The target is dihydrofolate reductase from Methylophaga.

Target sequence: MLSIIVAMDESGLIGRDNDLPWHLSADLQFFRKTTMGKPLIMGRHTHESIGRALPGRRNIVISHQSDYQPATGCELATSVDAALAMCEGGEEIMLMGGASLYAQCLSLADKLYLTRVKATLEGDTWFPAINWENWQRQSQQCHPADERNAYPYCFEVYQRVNSAQQ

Starting nanobody, numbered sequentially along the chain: EVQLVESGGGLVQPGGSLRLSCAASGFSLSMYDTAWYRQAPGKGRELVAGIEGGSYTKYADSVKGRFTISRDNAKNTLYLQMNSLRPEDTAVYYCAAALIPDRTEGDDYEYWGQGTLVTVSS

The two are predicted to dock like this:
């Protein structure tokens, strides 16, 4: 089962200059709790920004460069299909971006963990268009801005409506 | 491969100013909670100032109004501007970083620089 985890603003913005356009401490805690103990798939640029393996999770870095050396404790896959094949059946596989990988994988994903940042910010990178007819919201938890979270935000979980495929 | 390298320490007279720099390599500072800590001789390390994520700043009470933490993501460098220095600010100053997605409230920082000595004395 493939799941996407992503935070976006009200316009679908996910990045600016290979960086997040916001800081939300609560979203980072949500990310950690949601992904802990699960396989992570990420693109090379996302991996290089982090600079190391995330503890407690299997880290699979996707790069078409077969001689790419990810950080110690990470595994290389040369494609999305190769990365998925490295994971056992029945696992929830978490895709954490970036933008190119989201675009490739949105049609494959069974579940979305979506943080909606209640702002419209400037940036240069957007999540691909979502056909919401294919998705049913399972939960929503909304929170006001506070000292550690500059904007109001909602944690939402979506399931693909027609998830007959595995 | 994660590295933090401090610079800018030295000897300064009381009331003087210094600017510390912490150059990061092997990762993007924007993905990390970052902080300056200091350790005076015979004492434990204490928080001086921190940036959590990209915008939330915090300061020890003893340095509020005198010290300013900042970050330049284009240069991947963390700064501490120290003004109105006092003899009690004498310490080794350390740059520290923790990856935001793995950090829980109150956790210690994972990566530390080698430190840069600041001496405030006449």
């Amino acid at each position: 089962m493939l799941s996407i985890i992503v935070a976006m603003d009200e316009s679908g913005l996910i990045g600016r200059d290979n960086d997040l356009p916001w800081h939300l401490s609560a979203d980072l805690q949500f990310f950690r709790k949601t992904t802990m103990g699960k396989p992570l798939i990420m693109g090379r640029h996302t991996h290089e920004s982090i600079g190391r393996a995330l503890p407690g999770r299997r880290n699979i870095v996707i790069s078409h460069q077969s001689d790419y050396q990810p950080a110690t404790g990470c595994e290389l896959a040369t494609s999305v299909d190769a990365a998925l094949a490295m994971c056992e059946g029945g696992e929830e596989i978490m895709l954490m971006g970036g933008a190119s990988l989201y675009a490739q994988c949105l049609s494959l994903a069974d579940k979305l963990y979506l943080t909606r940042v209640k702002a419209t910010l400037e940036g240069d990178t957007w999540f691909p268009a979502i056909n919401w007819e294919n998705w049913q919201r399972q939960s929503q938890q909304c929170h006001p801005a506070d000292e550690r979270n500059a904007y109001p935000y909602c944690f939402e979980v979506y399931q693909r409506v027609n998830s007959a495929q595995q | 491969e994660v590295q933090l390298v401090e610079s800018g320490g030295g000897l300064v007279q009381p009331g003087g100013s210094l600017r510390l720099s912490c150059a990061a390599s092997g990762f993007s500072l924007s993905m990390y909670d970052t902080a300056w800590y200091r350790q005076a001789p015979g004492k434990g390390r204490e928080l001086v100032a921190g940036i959590e994520g990209g915008s939330y700043t915090k300061y020890a009470d003893s340095v509020k109004g005198r010290f300013t933490i900042s970050r330049d993501n284009a240069k991947n460098t963390l700064y501490l501007q120290m003004n109105s220095l006092r003899p009690e600010d004498t310490a080794v100053y350390y740059c520290a970083a923790a990856l935001i997605p793995d950090r829980t409230e109150g956790d210690d920082y994972e990566y530390w620089g080698q430190g840069t000595l600041v001496t405030v004395s006449s």

All structures and outcomes here are computed predictions, not measurements, and real binding may differ.

The first step changes binder glutamate 52 to serine in CDR2 and aspartate 102 to tryptophan in CDR3. Glu52 contacts target His23 and Arg148, while Asp102 forms salt bridges with target Arg52 and Arg57. The pair is predicted to destabilize the complex severely, so the starting design remains the baseline. No reliable pose emerges; losing both acids may be the cause.

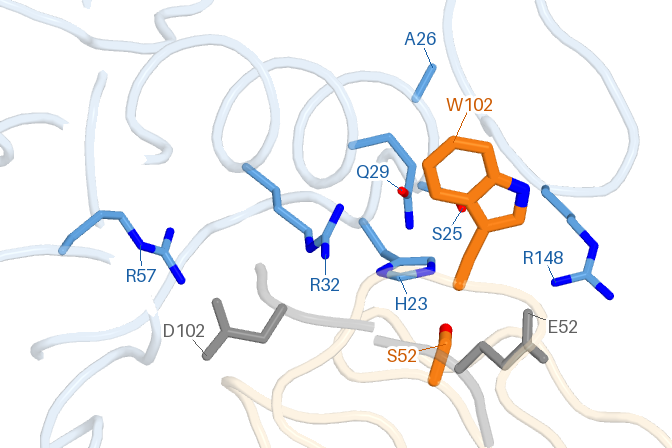
Glutamate 52 to serine and aspartate 102 to tryptophan, overlaid on the baseline pose, with old side chains gray, new ones orange, and target residues including His23, Arg57 and Arg148 blue. Here and below, any dashes link polar atoms that lie close in one sampled model; the discussion ignores those that don't recur across predictions.

The next step pairs binder glutamate 52 to isoleucine with threonine 104 to alanine. Glu52 bridges to target Arg148, and Thr104 in CDR3 grazes target Arg32. The complex is predicted to be destabilized. The variant cannot be placed with confidence, and either substitution could be responsible.

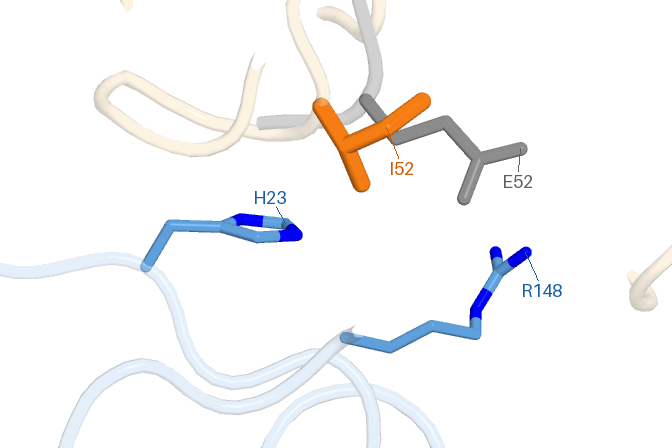
Glutamate 52 to isoleucine, beside target His23 and Arg148.

Binder tyrosine 56 to arginine comes with proline 101 to isoleucine. Tyr56 in CDR2 hydrogen-bonds to target Glu147 and lies against Arg148; Pro101 in CDR3 rests on target Phe31. Together they are predicted to stabilize the complex, and both enter the baseline. Ile101 reaches target Leu28, Phe31, Ile50 and Leu54. This wider hydrophobic contact plausibly outweighs the costs: Arg56 sits near the like charge of target Arg148, binder Leu99 leaves target Leu54, and binder Glu52 and Asp102 lose their bridges to target Arg148 and Arg52, respectively.

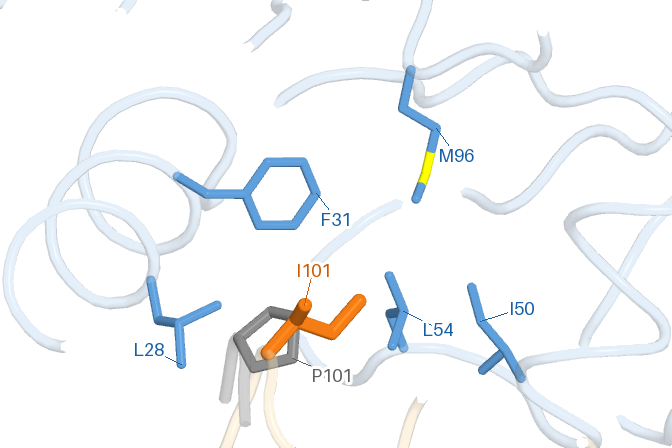
Proline 101 to isoleucine, among target Leu28, Phe31, Ile50 and Leu54.

In CDR2, glycine 53 to lysine alters a residue whose backbone hydrogen-bonds to target His23. Predicted stability is essentially unchanged, and the baseline keeps glycine. Lys53 only brushes target His23 and Ser25, suggesting room for a side chain but little for it to grip.

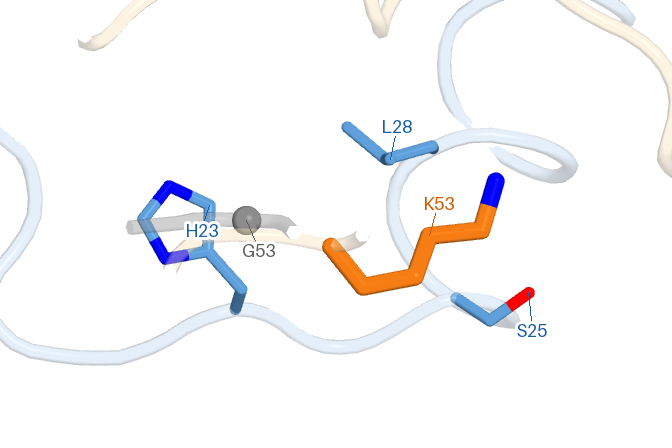
Glycine 53 to lysine, near target His23, Ser25 and Leu28.

Two CDR3 substitutions follow, leucine 99 to phenylalanine and isoleucine 101 to leucine. Leu99 lies against target Ile50 and Arg52, and Ile101 spans the hydrophobic patch around target Phe31. This combination is predicted to destabilize the complex. Phe99 adds target Leu54, but Leu101 keeps only target Leu28 and Phe31, so isoleucine's shape may fit the patch better.

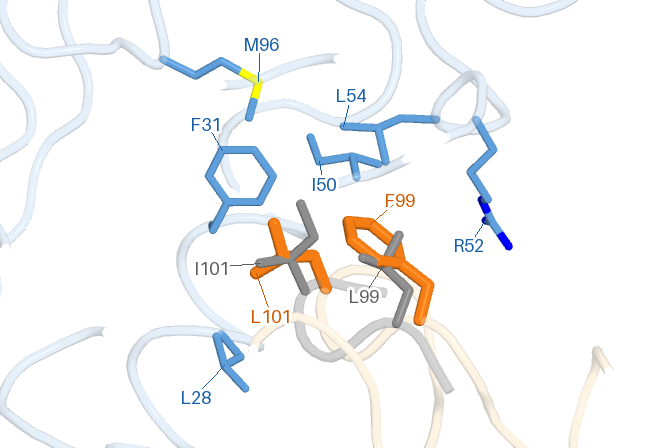
Leucine 99 to phenylalanine and isoleucine 101 to leucine, with target Leu28, Phe31, Ile50 and Leu54.

In CDR1, phenylalanine 27 to histidine accompanies tyrosine 32 to proline. Phe27 skims target residues Glu48 to Gly51, and Tyr32 hydrogen-bonds to the backbone of target Ile50. A large destabilization is predicted, with no dependable pose. Proline cannot make tyrosine's hydrogen bond, and either substitution could distort the loop.

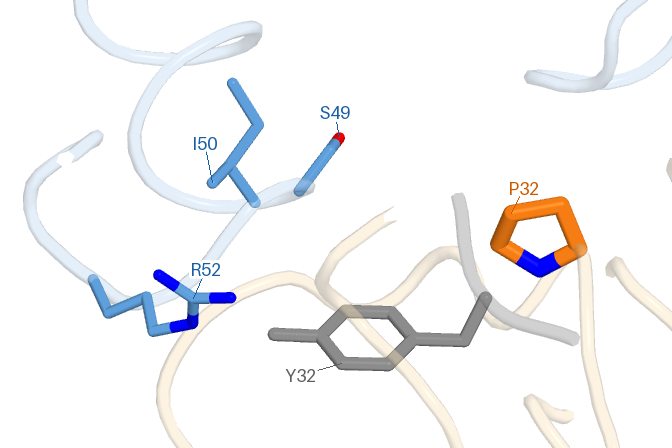
Tyrosine 32 to proline, overlaid on the baseline pose by target Ser49, Ile50 and Arg52.

Binder arginine 56 to histidine replaces the positive charge near target Arg148. The substitution is predicted neither to stabilize nor to destabilize the complex appreciably, and Arg56 stays. His56 makes no lasting target contact, while binder Asp102 regains its bridge to target Arg52. Arginine thus seems dispensable here, which points to Ile101 as the likelier source of the earlier gain.

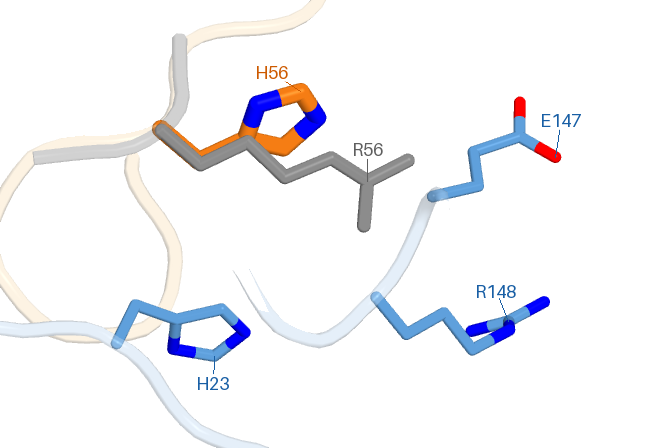
Arginine 56 to histidine, near target His23, Glu147 and Arg148.

The next step combines binder glutamate 52 to lysine, serine 55 to tyrosine and aspartate 102 to methionine. Neither CDR2 residue holds the target in this baseline, whereas Asp102 touches target Pro55 and bridges to Arg57. The set is predicted to destabilize the complex. Lys52 grazes target His23, Tyr55 meets target Trp22 and His23, and Met102 lies along target Leu54, Pro55 and Arg57. The added packing probably fails to repay the lost salt bridge.

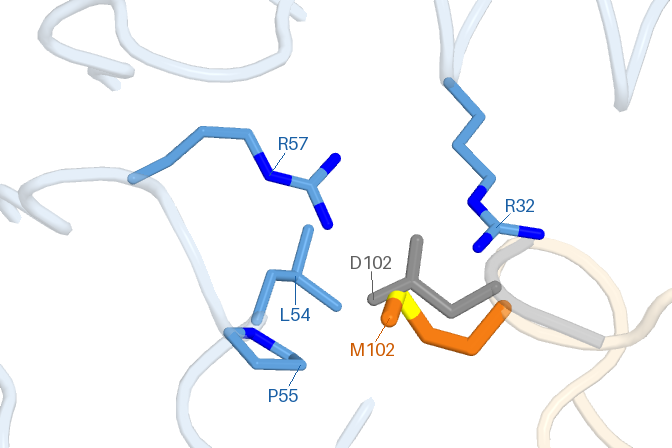
Aspartate 102 to methionine, with target Arg32, Leu54, Pro55 and Arg57.

Binder glutamate 52 to leucine, isoleucine 100 to arginine and aspartate 102 to glutamate are then made together. Glu52 has no regular partner, Ile100 in CDR3 rests on target Leu28, and Asp102 pairs with target Arg57. These substitutions are predicted to stabilize the complex, and all three join the baseline. Leu52 remains unengaged, Arg100 still lies on target Leu28, and binder Ile101 loses target Leu54. Glu102 bridges to target Arg32 and Arg57 while touching Leu54 and Pro55. Its extra methylene plausibly gives useful reach, though its share is not isolated.

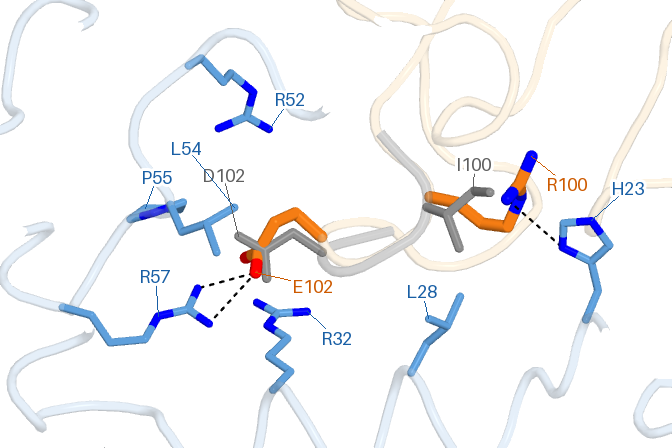
Isoleucine 100 to arginine and aspartate 102 to glutamate, with target Leu28, Arg32, Leu54 and Arg57.

Next come binder serine 55 to aspartate, arginine 56 to glycine and arginine 100 to isoleucine. Ser55 has no persistent contact, Arg56 is near target Arg148, and Arg100 lies on target Leu28. The prediction is a destabilized complex. Asp55 and Gly56 engage nothing consistently, Ile100 keeps target Leu28, and binder Ile101 regains target Leu54. These contacts do not explain the decline.

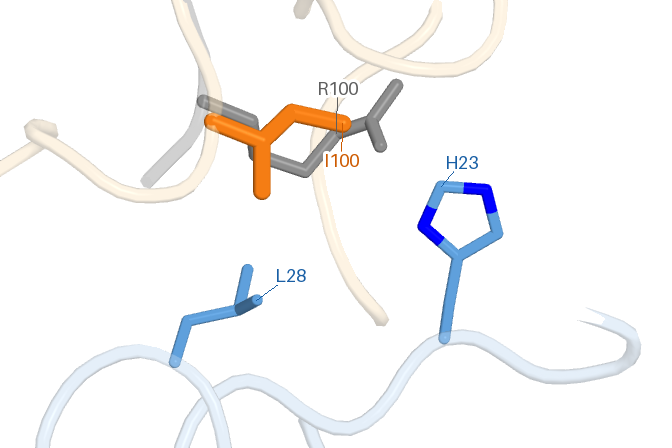
Arginine 100 to isoleucine, beside target His23 and Leu28.

Binder glycine 54 to tyrosine is combined with arginine 100 to leucine and isoleucine 101 to leucine. Gly54 in CDR2 brushes target His23, both CDR3 residues touch target Leu28, and Ile101 also meets target Phe31. The three are predicted to destabilize the complex. Tyr54 reaches target Asp19, Pro21 and Trp22, Leu100 adds target His23, and Leu101 trades target Leu28 for Ile50 and Leu54. Broader contact is evidently insufficient, and the cause remains unclear.

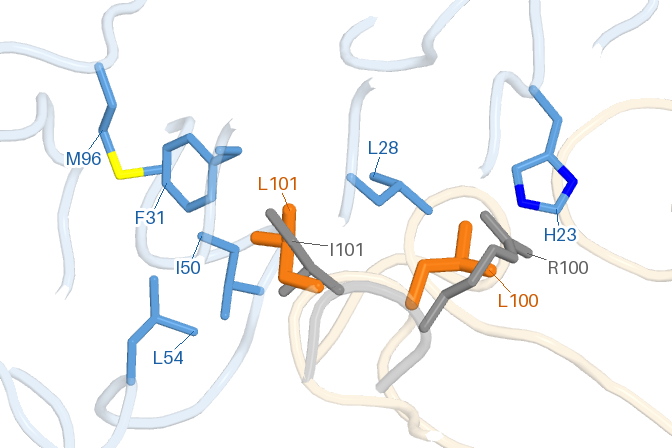
Arginine 100 to leucine and isoleucine 101 to leucine, with target His23, Leu28, Phe31 and Ile50.

Within CDR2, glycine 54 to leucine and arginine 56 to glutamine alter residues near target His23 and Arg148, respectively. Destabilization is predicted. The new leucine touches target Pro21, and Gln56 finds no steady partner. Elsewhere, binder Arg100 gains target His23, binder Ile101 exchanges target Phe31 for Leu54, and framework Asn73 loses its hydrogen bond to target Asp19. Bulk at binder position 54 may shift how the nanobody sits.

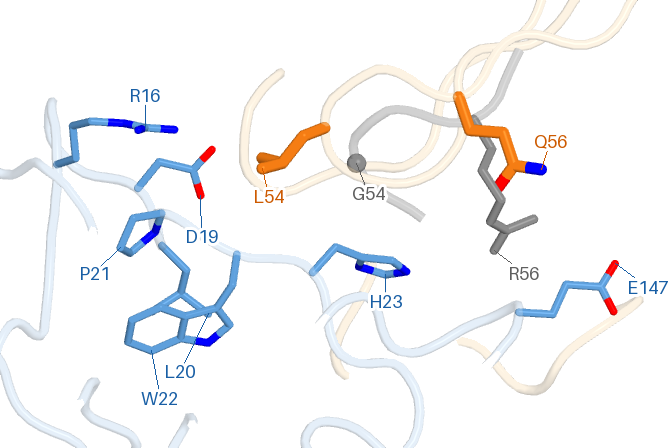
Glycine 54 to leucine and arginine 56 to glutamine, near target Asp19, Pro21, His23 and Glu147.

Binder threonine 34 to methionine is paired with glutamate 102 to aspartate. Thr34 in CDR1 has no sustained target contact, while Glu102 bridges to target Arg32 and Arg57. This step is predicted to destabilize the complex. Met34 is likewise unengaged; Asp102 bridges to target Arg52 and Arg57 and keeps Pro55, but gives up Arg32 and Leu54. The shorter acid may fit less well, although methionine could also act indirectly.

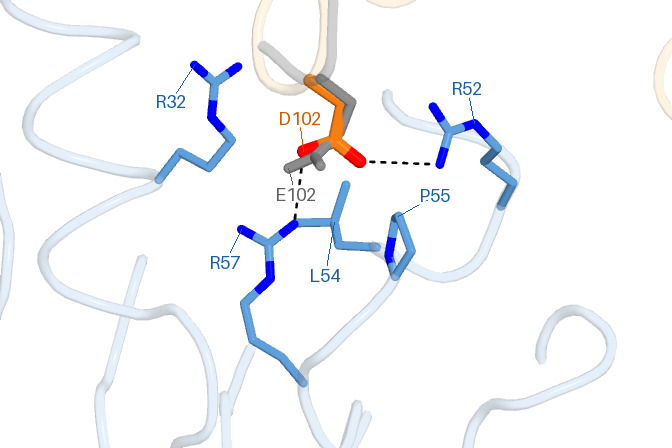
Glutamate 102 to aspartate, among target Arg32, Arg52, Leu54 and Arg57.

CDR3 then takes arginine 100 to isoleucine, isoleucine 101 to phenylalanine and glutamate 110 to aspartate. Arg100 touches target Leu28, Ile101 touches target Leu28 and Phe31, and Glu110 bridges to target Arg52. The model predicts a less stable complex. All those contacts survive and Phe101 adds target Ile50, so the interface offers no clear explanation.

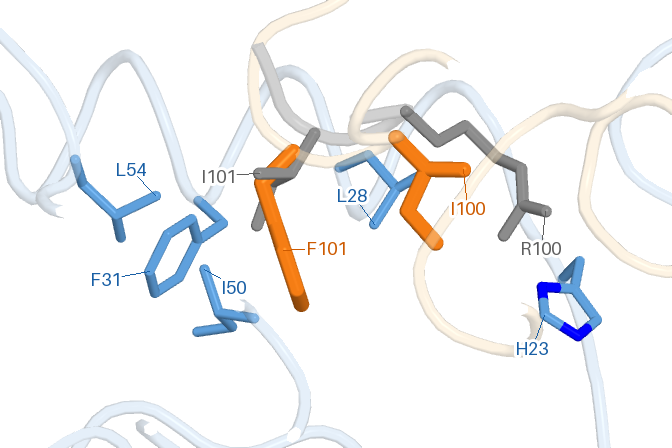
Arginine 100 to isoleucine and isoleucine 101 to phenylalanine, with target Leu28, Phe31 and Ile50.

Binder phenylalanine 27 to asparagine, made alone, replaces the ring that lightly touches target Glu48 to Gly51. It is predicted to destabilize the complex sharply, leaving no trustworthy pose. So large an effect from so light a contact suggests that Phe27 supports the shape of CDR1.

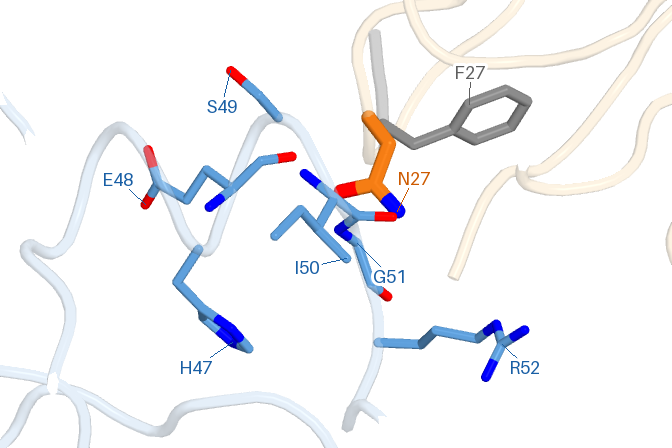
Phenylalanine 27 to asparagine, overlaid on the baseline pose beside target His47 to Arg52.

Binder leucine 99 to isoleucine comes with arginine 100 to glycine. Leu99 sits against target Ile50 and Arg52, and Arg100 against target Leu28. Severe destabilization is predicted, and the binder's placement becomes uncertain. Glycine removes side-chain packing and may loosen CDR3, while isoleucine's branching near the backbone could also disturb the loop.

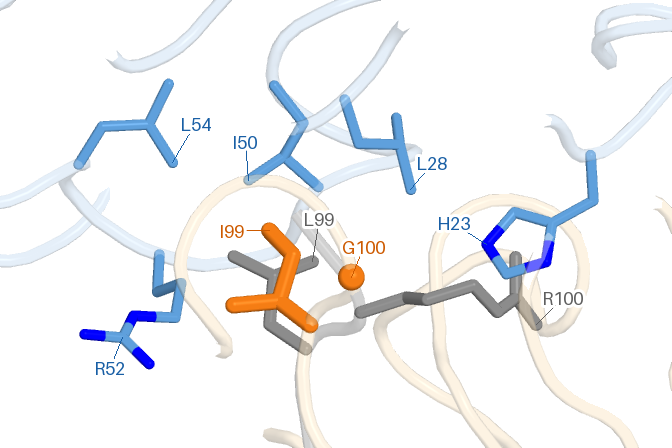
Leucine 99 to isoleucine and arginine 100 to glycine, with target Leu28, Ile50 and Arg52.

Binder glutamate 102 to phenylalanine changes only the residue bridging target Arg32 and Arg57. The substitution is predicted to destabilize the complex greatly. Phe102 lies against target Arg32, Met36, Leu54, Pro55 and Arg57 but forms no salt bridge. This arginine-lined site appears to need a countercharge more than extra hydrophobic surface.

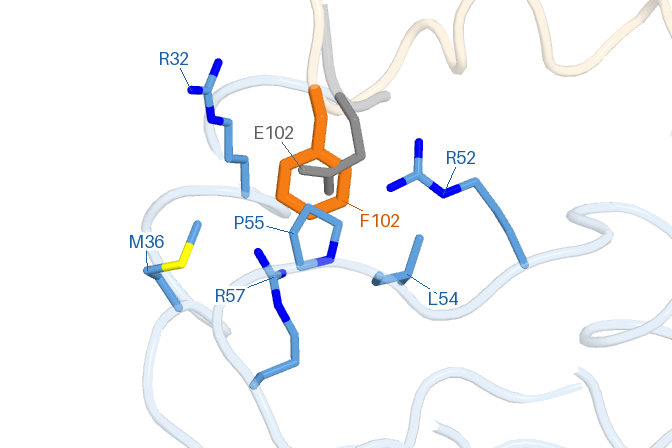
Glutamate 102 to phenylalanine, among target Arg32, Met36, Leu54, Pro55 and Arg57.

At the end of CDR3, tyrosine 111 to proline alters a residue that only grazes target Arg52. It is predicted to stabilize the complex and enters the baseline. Pro111 makes equally little contact, but binder Tyr32 now hydrogen-bonds to and rests against target Arg52, and framework Val2 meets target Gly51. Binder Asn73 loses its bond to target Asp19, and binder Glu110 its salt bridge to target Arg52. Proline probably acts indirectly, by restraining the loop or making room for its neighbors.

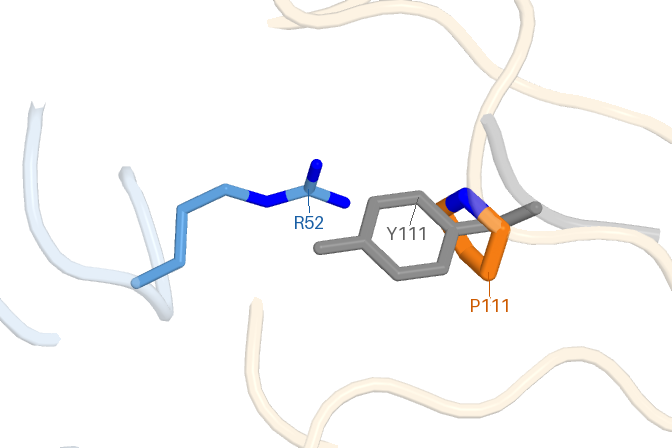
Tyrosine 111 to proline, beside target Arg52.

This variant is the best of the series, with a complex predicted to be far more stable than the starting one. It differs from the start at binder Leu52, Arg56, Arg100, Ile101, Glu102 and Pro111.

Final sequence: EVQLVESGGGLVQPGGSLRLSCAASGFSLSMYDTAWYRQAPGKGRELVAGILGGSRTKYADSVKGRFTISRDNAKNTLYLQMNSLRPEDTAVYYCAAALRIERTEGDDYEPWGQGTLVTVSS

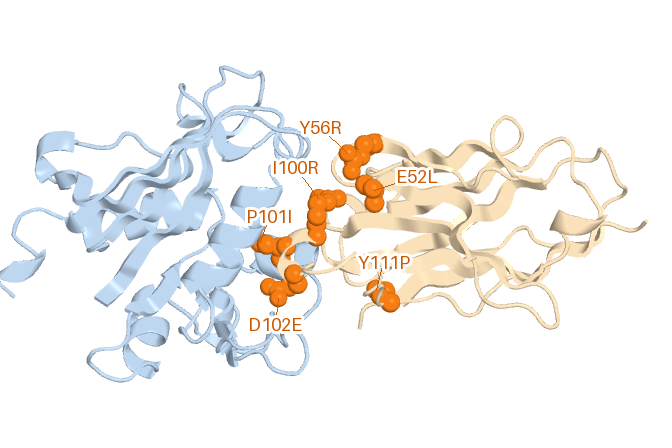
The final complex, with the target pale blue, the binder pale orange, and side chains that differ from the start as orange spheres.

Against this target, the predictions favor an interface carried by CDR3 and CDR1. In CDR3 they favor aliphatic side chains on the hydrophobic patch: Leu99 against target Ile50 and Arg52, and Ile101 against target Leu28, Phe31 and Leu54. Binder position 102 calls for an acid, preferably glutamate, to pair with target Arg57, and position 111 benefits from proline. Arginine appears preferable at binder position 100, over target Leu28, although it is never varied alone.

In CDR1, the favored design keeps Phe27, places Ser28 and Met31 on target Ser49, and uses Tyr32 to hydrogen-bond to target Arg52 and the Ile50 backbone. Added CDR2 packing brings no predicted gain in the combinations tried. The predictions argue most clearly against an aromatic at binder position 102 or a small polar residue at 27. Less certainly, because other substitutions accompany them, they disfavor proline at 32, bulk at 54, glycine at 100, and leucine or phenylalanine at 101.